The target is a DUF5615 domain-containing protein from Terriglobia.

Target sequence: MRARLLADADLRYGIVRGLRRREPTVDFQPSQRLIADGVEDPDVLALAAGLERVLVSHDFRTMPGHFYRFLEFRQSPGVILIPQMMPIGQAVEELQMAWACKEAEEFRNQITYLPL

Starting antibody Fv, with heavy (HC) and light (LC) chains each numbered sequentially: VH: EVQLQESGPSLVKPSQTLSLTCSVTGDSITSNAWSWIRKFPGNKLEYMGYIGYKGKTKYHPSLKSRISITRDTSKNQYYLQLNSVTTEDTATYYCAREPLDYWGQGTSVTVSS VL: DIVLTQSPATLSVTPGDSVSLSCRASQSVAVFLHWYQQKSHESPRLLIKYADYSESGIPSRFSGSGSGTDFTLSINSVETEDFGMYFCQQGFGFRYTFGGGTKLEIK

Structure prediction before any mutation:
Amino acid sequence: MRARLLADADLRYGIVRGLRRREPTVDFQPSQRLIADGVEDPDVLALAAGLERVLVSHDFRTMPGHFYRFLEFRQSPGVILIPQMMPIGQAVEELQMAWACKEAEEFRNQITYLPL
Amino acid sequence: EVQLQESGPSLVKPSQTLSLTCSVTGDSITSNAWSWIRKFPGNKLEYMGYIGYKGKTKYHPSLKSRISITRDTSKNQYYLQLNSVTTEDTATYYCAREPLDYWGQGTSVTVSS
Amino acid sequence: DIVLTQSPATLSVTPGDSVSLSCRASQSVAVFLHWYQQKSHESPRLLIKYADYSESGIPSRFSGSGSGTDFTLSINSVETEDFGMYFCQQGFGFRYTFGGGTKLEIK
């Protein structure tokens, strides 16, 4: 089964659009409707887990610490981290490869760093 | 299917400790976080606290001095202890799986002399 | 603590009517608002999670909407098994609170 994805508020939208174009069957929820300004990483992680979605984010600085604290009480579908400075085209290719080549269960309770 | 069942005394005297058990089937208590909630007369619900899947606990601040949530992973059970009860602790007590998607049927507890 | 205010307290309807139940939060809870049904002598049943996501197995006549502070549970064409209590719950920032409930009863 393919992972269902949730875009963190700061994920560049070109990545969401680019993956949807390359993989029309991907279930990739954009953040804008679901994540208001001021929602902090622990709450974003709770939302992603409650929706059974792998969170896709640029936040290398604080997301790992929040993620491992989150795992102290709940399981997570996982997190995919993409460098902020990675060009959109490369980010889409890397995300496509991770999504296509891994079962949803392979993301559970861990951080997948891009590039692979 | 996940099922939760509360058990314990239905009557407790003031100043005593209320002790309840939640028995879980269809899921391992080490795979999730598990909560206690109570419903007072008048239908007011209060979230009491949880025990995380690694055993760490968090409690409602108003109960912090009196509450303990523990578990026995070999029995697949978790427990509520509420010390120094008063008549204001009279309620129906529920166990539930986080994020509150499965609840037990509840057990009614009266605190009275 | 975040206070959830439900209205109306009681809603008397005839089967087949469509109804809306309100939950208002004292401060923004984003989409972290969930709806439950509880019938007499039964466990609470999760209906709608994260404002508008239906739980598996919930009839399509139930729907949720809203974000921030104002939330609505809608029941399109109430059926006889729908009578009972409905309450909202917020899960924002681990400060979980519940609304006072709306009793849905037969007219």

Nothing here has been measured at the bench; the structures and the effects on binding are all computed predictions.

The first step is HC G52F in CDR-H2, where the glycine only grazes target E72 and F73. The predicted interface is far worse than that of the starting antibody, which remains the working design. The mutant has no reliable binding pose, so there are no new contacts to inspect. A glycine this close to the target probably leaves too little room for a phenyl ring, or allows a loop shape that phenylalanine cannot adopt.

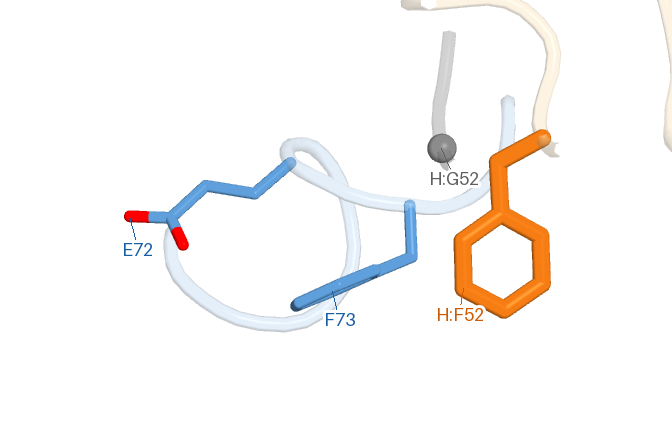
HC G52F beside target E72 and F73, with the old side chain in gray, the new one in orange and target residues in blue. These views use one predicted model apiece and draw its polar contacts as dashes; only those that persist from model to model count as bonds in the text.

Next come HC Y50H and LC Y50I together. HC Y50, in CDR-H2, rests against target F73. LC Y50, in CDR-L2, hydrogen-bonds to the backbone of target A46 and lies across the helical residues L47, G50 and L51. With both mutations, recognition of the target is expected to deteriorate sharply, and neither is kept. Again the complex cannot be modelled with confidence. Histidine offers a smaller, more polar ring, and isoleucine cannot make the hydrogen bond, but we cannot tell which change matters more.

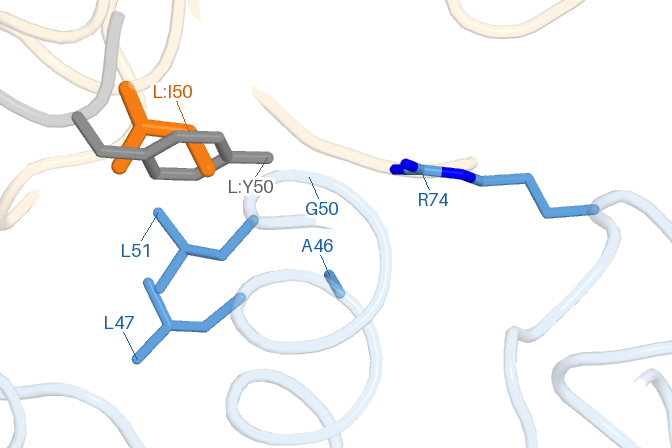
LC Y50I with target A46, L47, G50, L51 and R74.

LC Y53M replaces a CDR-L2 tyrosine that leans on target L51. In the prediction it seems neutral for binding, so the tyrosine stays. Methionine touches both L34 and L51 of the target, while elsewhere HC Y53 loses its contact with E72. A flexible, greasy chain is apparently an adequate partner for these two leucines, though it brings no net gain.

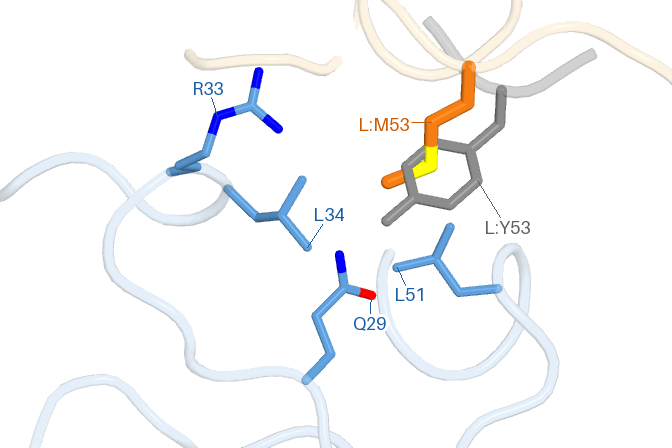
LC Y53M with target Q29, R33, L34 and L51.

The following step is HC Y53W in CDR-H2. This tyrosine hydrogen-bonds to the backbone of target L71 and lies along L71 through Q75, where a helix gives way to a loop. The mutation shifts predicted binding strongly in the favorable direction, and the mutant becomes the working design.

Tryptophan keeps the bond to L71, packs against R74 and Q75, and reaches N109 in this model. Its main chain also forms a hydrogen bond with that of target F73. The indole probably suits the site because it can still donate a hydrogen bond while laying a broader face against the long arginine and glutamine side chains.

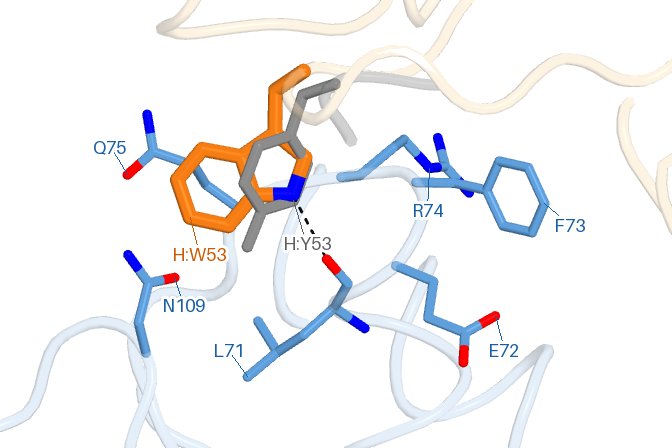
HC Y53W with target L71 through Q75 and N109.

Back on the light chain, we have LC Y53F. In the current model the tyrosine hydrogen-bonds to target Q29 and contacts L34 and L51. The mutant is predicted to bind more tightly than the working design, and the mutation is carried forward. Phenylalanine gives up the bond to Q29 and keeps both leucines. The hydroxyl may have cost more to strip of water than its bond repaid. Since methionine reached the same leucines without a gain, the rigid ring may count as well as the hydrophobicity.

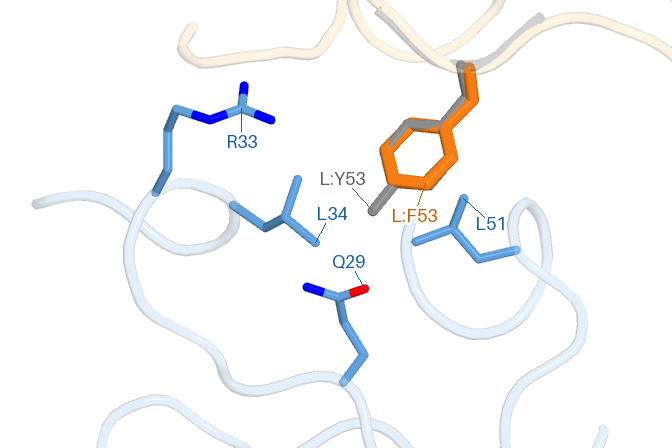
LC Y53F with target Q29, R33, L34 and L51.

HC S31Q and LC F92L then go in as a pair. HC S31, in CDR-H1, hydrogen-bonds through its backbone to target Q75, and LC F92, in CDR-L3, sits against target D43. Computed binding improves, and both mutations join the working design.

Glutamine retains the backbone bond and adds a side-chain bond to Q75, plausibly because its amide reaches farther than the serine hydroxyl. Leucine still packs against D43, with less bulk than the ring. The extra hydrogen bond is a tempting explanation, but neither mutation is tested alone, so the credit belongs to the pair.

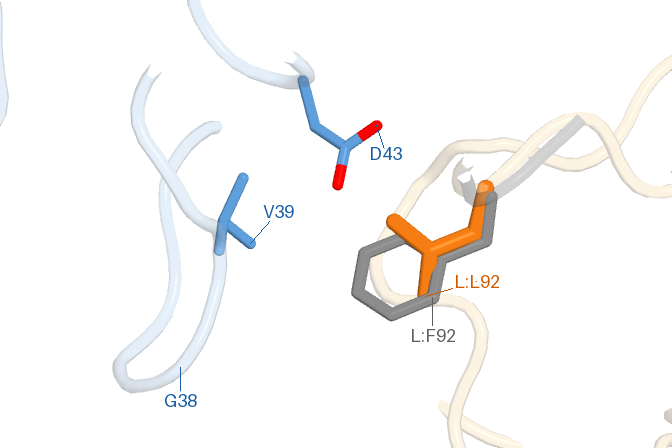
LC F92L with target G38, V39 and D43.

HC T57V swaps a hydroxyl for a methyl at a CDR-H2 position that only brushes target F73. The predicted interface is about as good as before, and the threonine is retained. Valine is just as marginal a contact, which suggests that polarity matters little this far out on the rim.

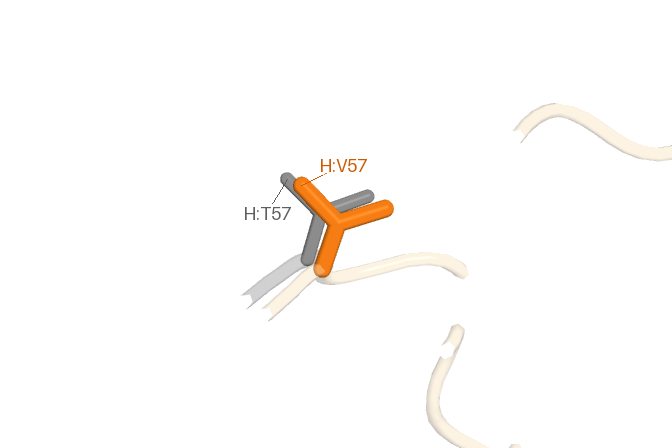
HC T57V, with no target residue near enough to be drawn.

LC D52T takes away a CDR-L2 aspartate that forms a salt bridge with target R33. Recognition is expected to continue essentially unaltered, and the working design keeps its aspartate. Threonine makes no consistent contact with the target, so the bridge is lost at little apparent cost. An ion pair to a loop arginine may well be worth little when water can satisfy both partners.

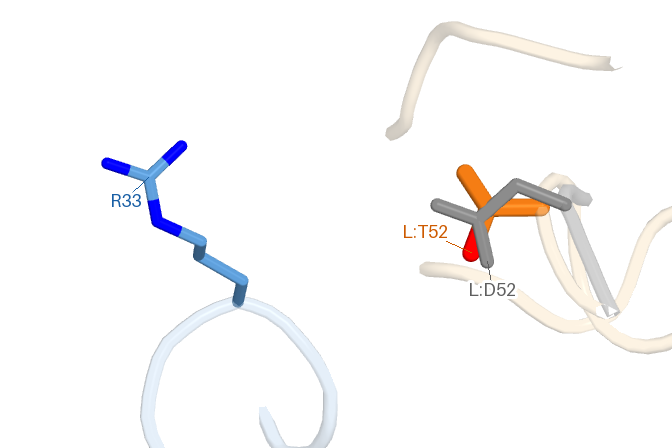
LC D52T and target R33.

Two lysines change in the next step, HC K58M and LC K49T. HC K58, in CDR-H2, lies against target F73, while the framework residue LC K49 hydrogen-bonds to the backbone of target G50. The pair seems to hurt modelled binding and is dropped.

Methionine maintains the contact with F73, but threonine has no lasting contact, presumably being too short to reach G50. That lost bond is the visible difference. The heavy-chain lysine could also have contributed through its charge near the aromatic ring, and this step does not separate the two.

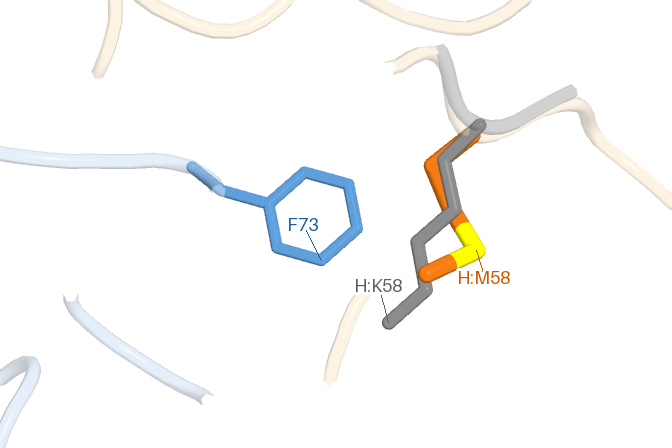
HC K58M and target F73.

Now LC F32R is combined with LC G93F. LC F32, in CDR-L1, covers target V39, D43 and L47, and LC G93, in CDR-L3, hydrogen-bonds to D43 through its backbone. Predicted binding shifts heavily in the unfavorable direction, so neither is adopted.

Arginine forms a salt bridge with D43 but abandons V39 and L47. The new phenylalanine contacts target P42, F70 and F73, without the backbone bond to D43. Across the interface, HC W53 and HC K56 both lose their packing on F73. The added bulk may push the antibody off its seat, and the new salt bridge does not appear to make up for it.

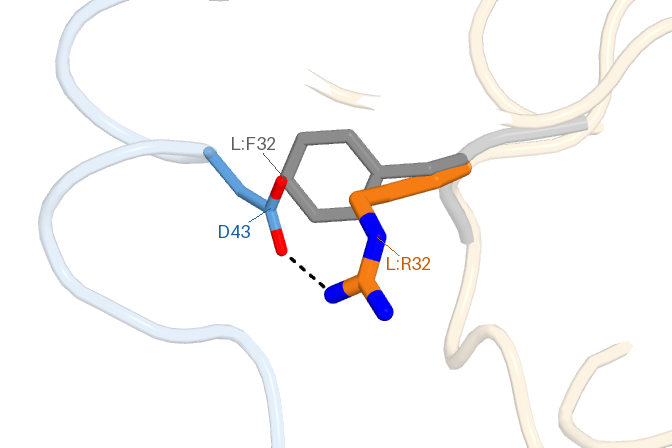
LC F32R and target D43, with the previous binder superimposed on the new pose.

HC W53Y and LC G93S follow. The tryptophan has its hydrogen bonds to target L71 and F73 and packs along F73, R74 and Q75; the glycine has its backbone bond to D43. This mutant is predicted to bind less tightly than the working design and is set aside.

Tyrosine and serine preserve all those interactions, so the contacts alone do not explain the decline. The earlier gain from HC Y53W makes the smaller ring a reasonable suspect, although serine may also be slightly cramped in place of glycine.

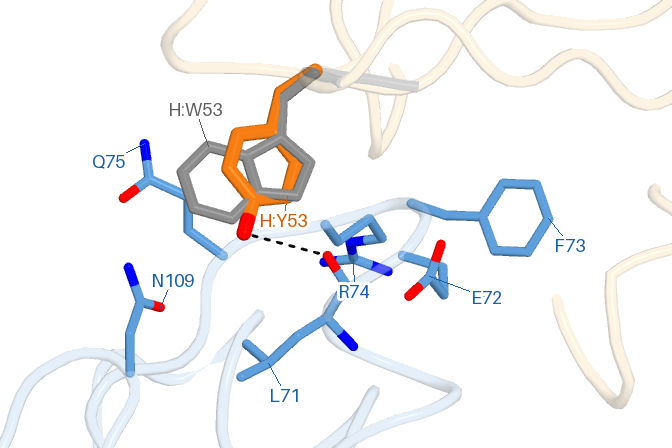
HC W53Y with target L71 through Q75 and N109.

LC L92V shortens the CDR-L3 side chain that rests on target D43. Computed binding deteriorates, and leucine stays. Valine hardly reaches the aspartate. Both leucine and the original phenylalanine pack against it, so the position probably needs a nonpolar side chain with more reach than valine has.

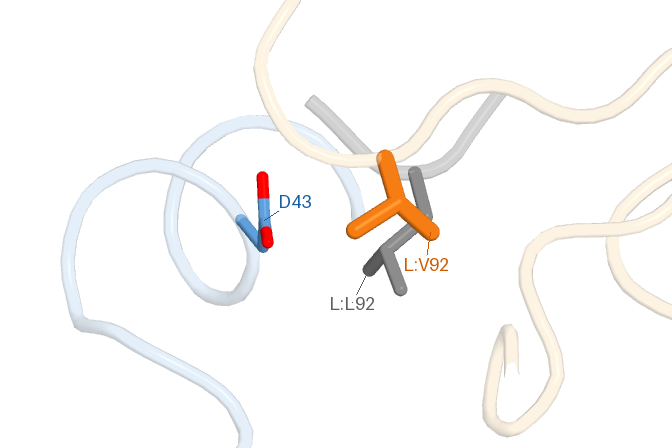
LC L92V and target D43.

LC G93L is then tried by itself, at the glycine whose backbone bonds to target D43. The predicted interface is far worse, and the mutation is discarded. Leucine finds target P42, A46 and F70, but the bond to D43 is gone, just as it was with phenylalanine. Small serine preserved that bond. A bulky side chain here most likely props the loop away from the aspartate, and the hydrophobic contacts it picks up are a poor exchange.

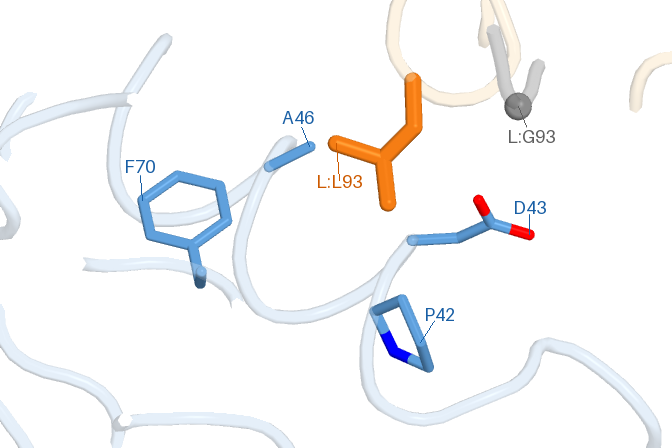
LC G93L with target P42, D43, A46 and F70.

HC T57V returns, this time with LC L92H. The threonine is on the fringe of target F73, and the leucine packs against target D43. Recognition is expected to deteriorate severely, and the working design is unchanged.

Valine has no stable target contact, histidine only skims D43, and the neighboring LC G93 loses its backbone bond to that aspartate. Because HC T57V alone was neutral in the same design, histidine is the likely cause. Its polar ring seems to seat poorly here and to disturb the adjacent main chain.

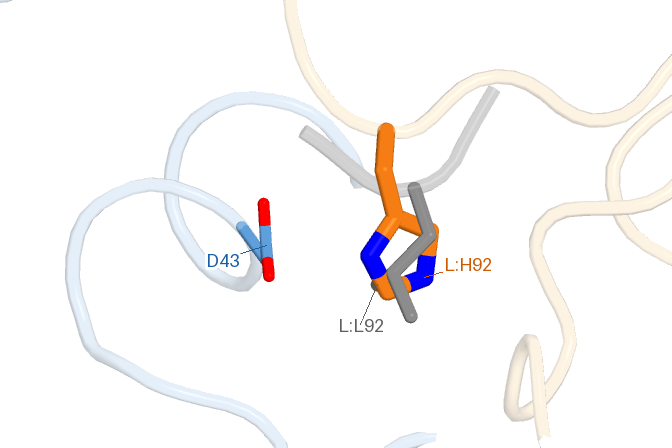
LC L92H and target D43.

HC Y50M and LC Y50L revisit the two tyrosines, the first against target F73 and the second bonded to the A46 backbone and spread over L47, G50 and L51. The pair seems to hurt binding in the prediction and is not kept.

Methionine still contacts F73, leucine still covers L47, G50 and L51, and HC K56 gains packing against target E72. What disappears is the hydrogen bond to A46, along with both aromatic rings. These residues seem better tolerated than histidine and isoleucine were, albeit in a different background, but hydrophobic bulk alone does not appear to replace the two tyrosines.

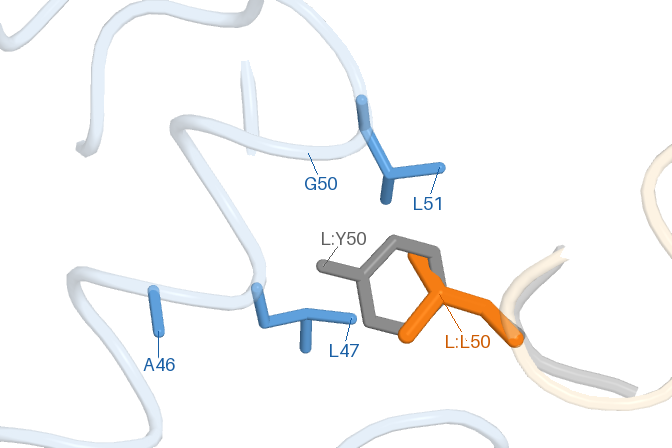
LC Y50L with target A46, L47, G50 and L51.

The best design overall therefore carries HC S31Q, HC Y53W, LC Y53F and LC F92L. It is predicted to bind far better than the starting antibody, with a confidently modelled interface.

Final sequence: VH: EVQLQESGPSLVKPSQTLSLTCSVTGDSITQNAWSWIRKFPGNKLEYMGYIGWKGKTKYHPSLKSRISITRDTSKNQYYLQLNSVTTEDTATYYCAREPLDYWGQGTSVTVSS VL: DIVLTQSPATLSVTPGDSVSLSCRASQSVAVFLHWYQQKSHESPRLLIKYADFSESGIPSRFSGSGSGTDFTLSINSVETEDFGMYFCQQGLGFRYTFGGGTKLEIK

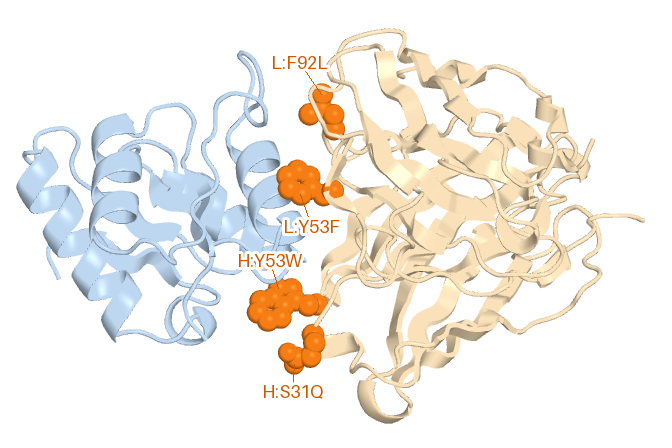
The whole final complex, with the target in pale blue, the binder in pale orange and the side chains that differ from the start as orange spheres.

On the heavy-chain side, the predictions favor a broad aromatic that can donate a hydrogen bond along target L71 to Q75, and HC W53 provides the clearest single gain. Around it, HC Y50, HC K56 and HC K58 gather on F73, and HC K56 pairs with E72. Glutamine at HC 31 suits Q75, though its benefit is seen only together with LC L92.

On the light-chain side, they favor a plain hydrophobic ring at LC 53 against target L34 and L51, and a nonpolar side chain with the reach of leucine at LC 92. LC G93 is best left as glycine, with its backbone free to meet D43. LC F32 over V39 and L47, and the bonds from LC Y50 and LC K49 to the target's helical backbone, also look worth preserving, although each was changed only as part of a pair.

The changes to avoid are bulk at HC 52 or LC 93, valine or histidine at LC 92, and replacing HC Y50 and LC Y50 together. HC 57 and LC 52 appear tolerant of the mild swaps tried. Overall, the models favor close packing and hydrogen bonds involving the main chain, while the salt bridge to R33 seems dispensable and a new one to D43 does not rescue a disturbed fit.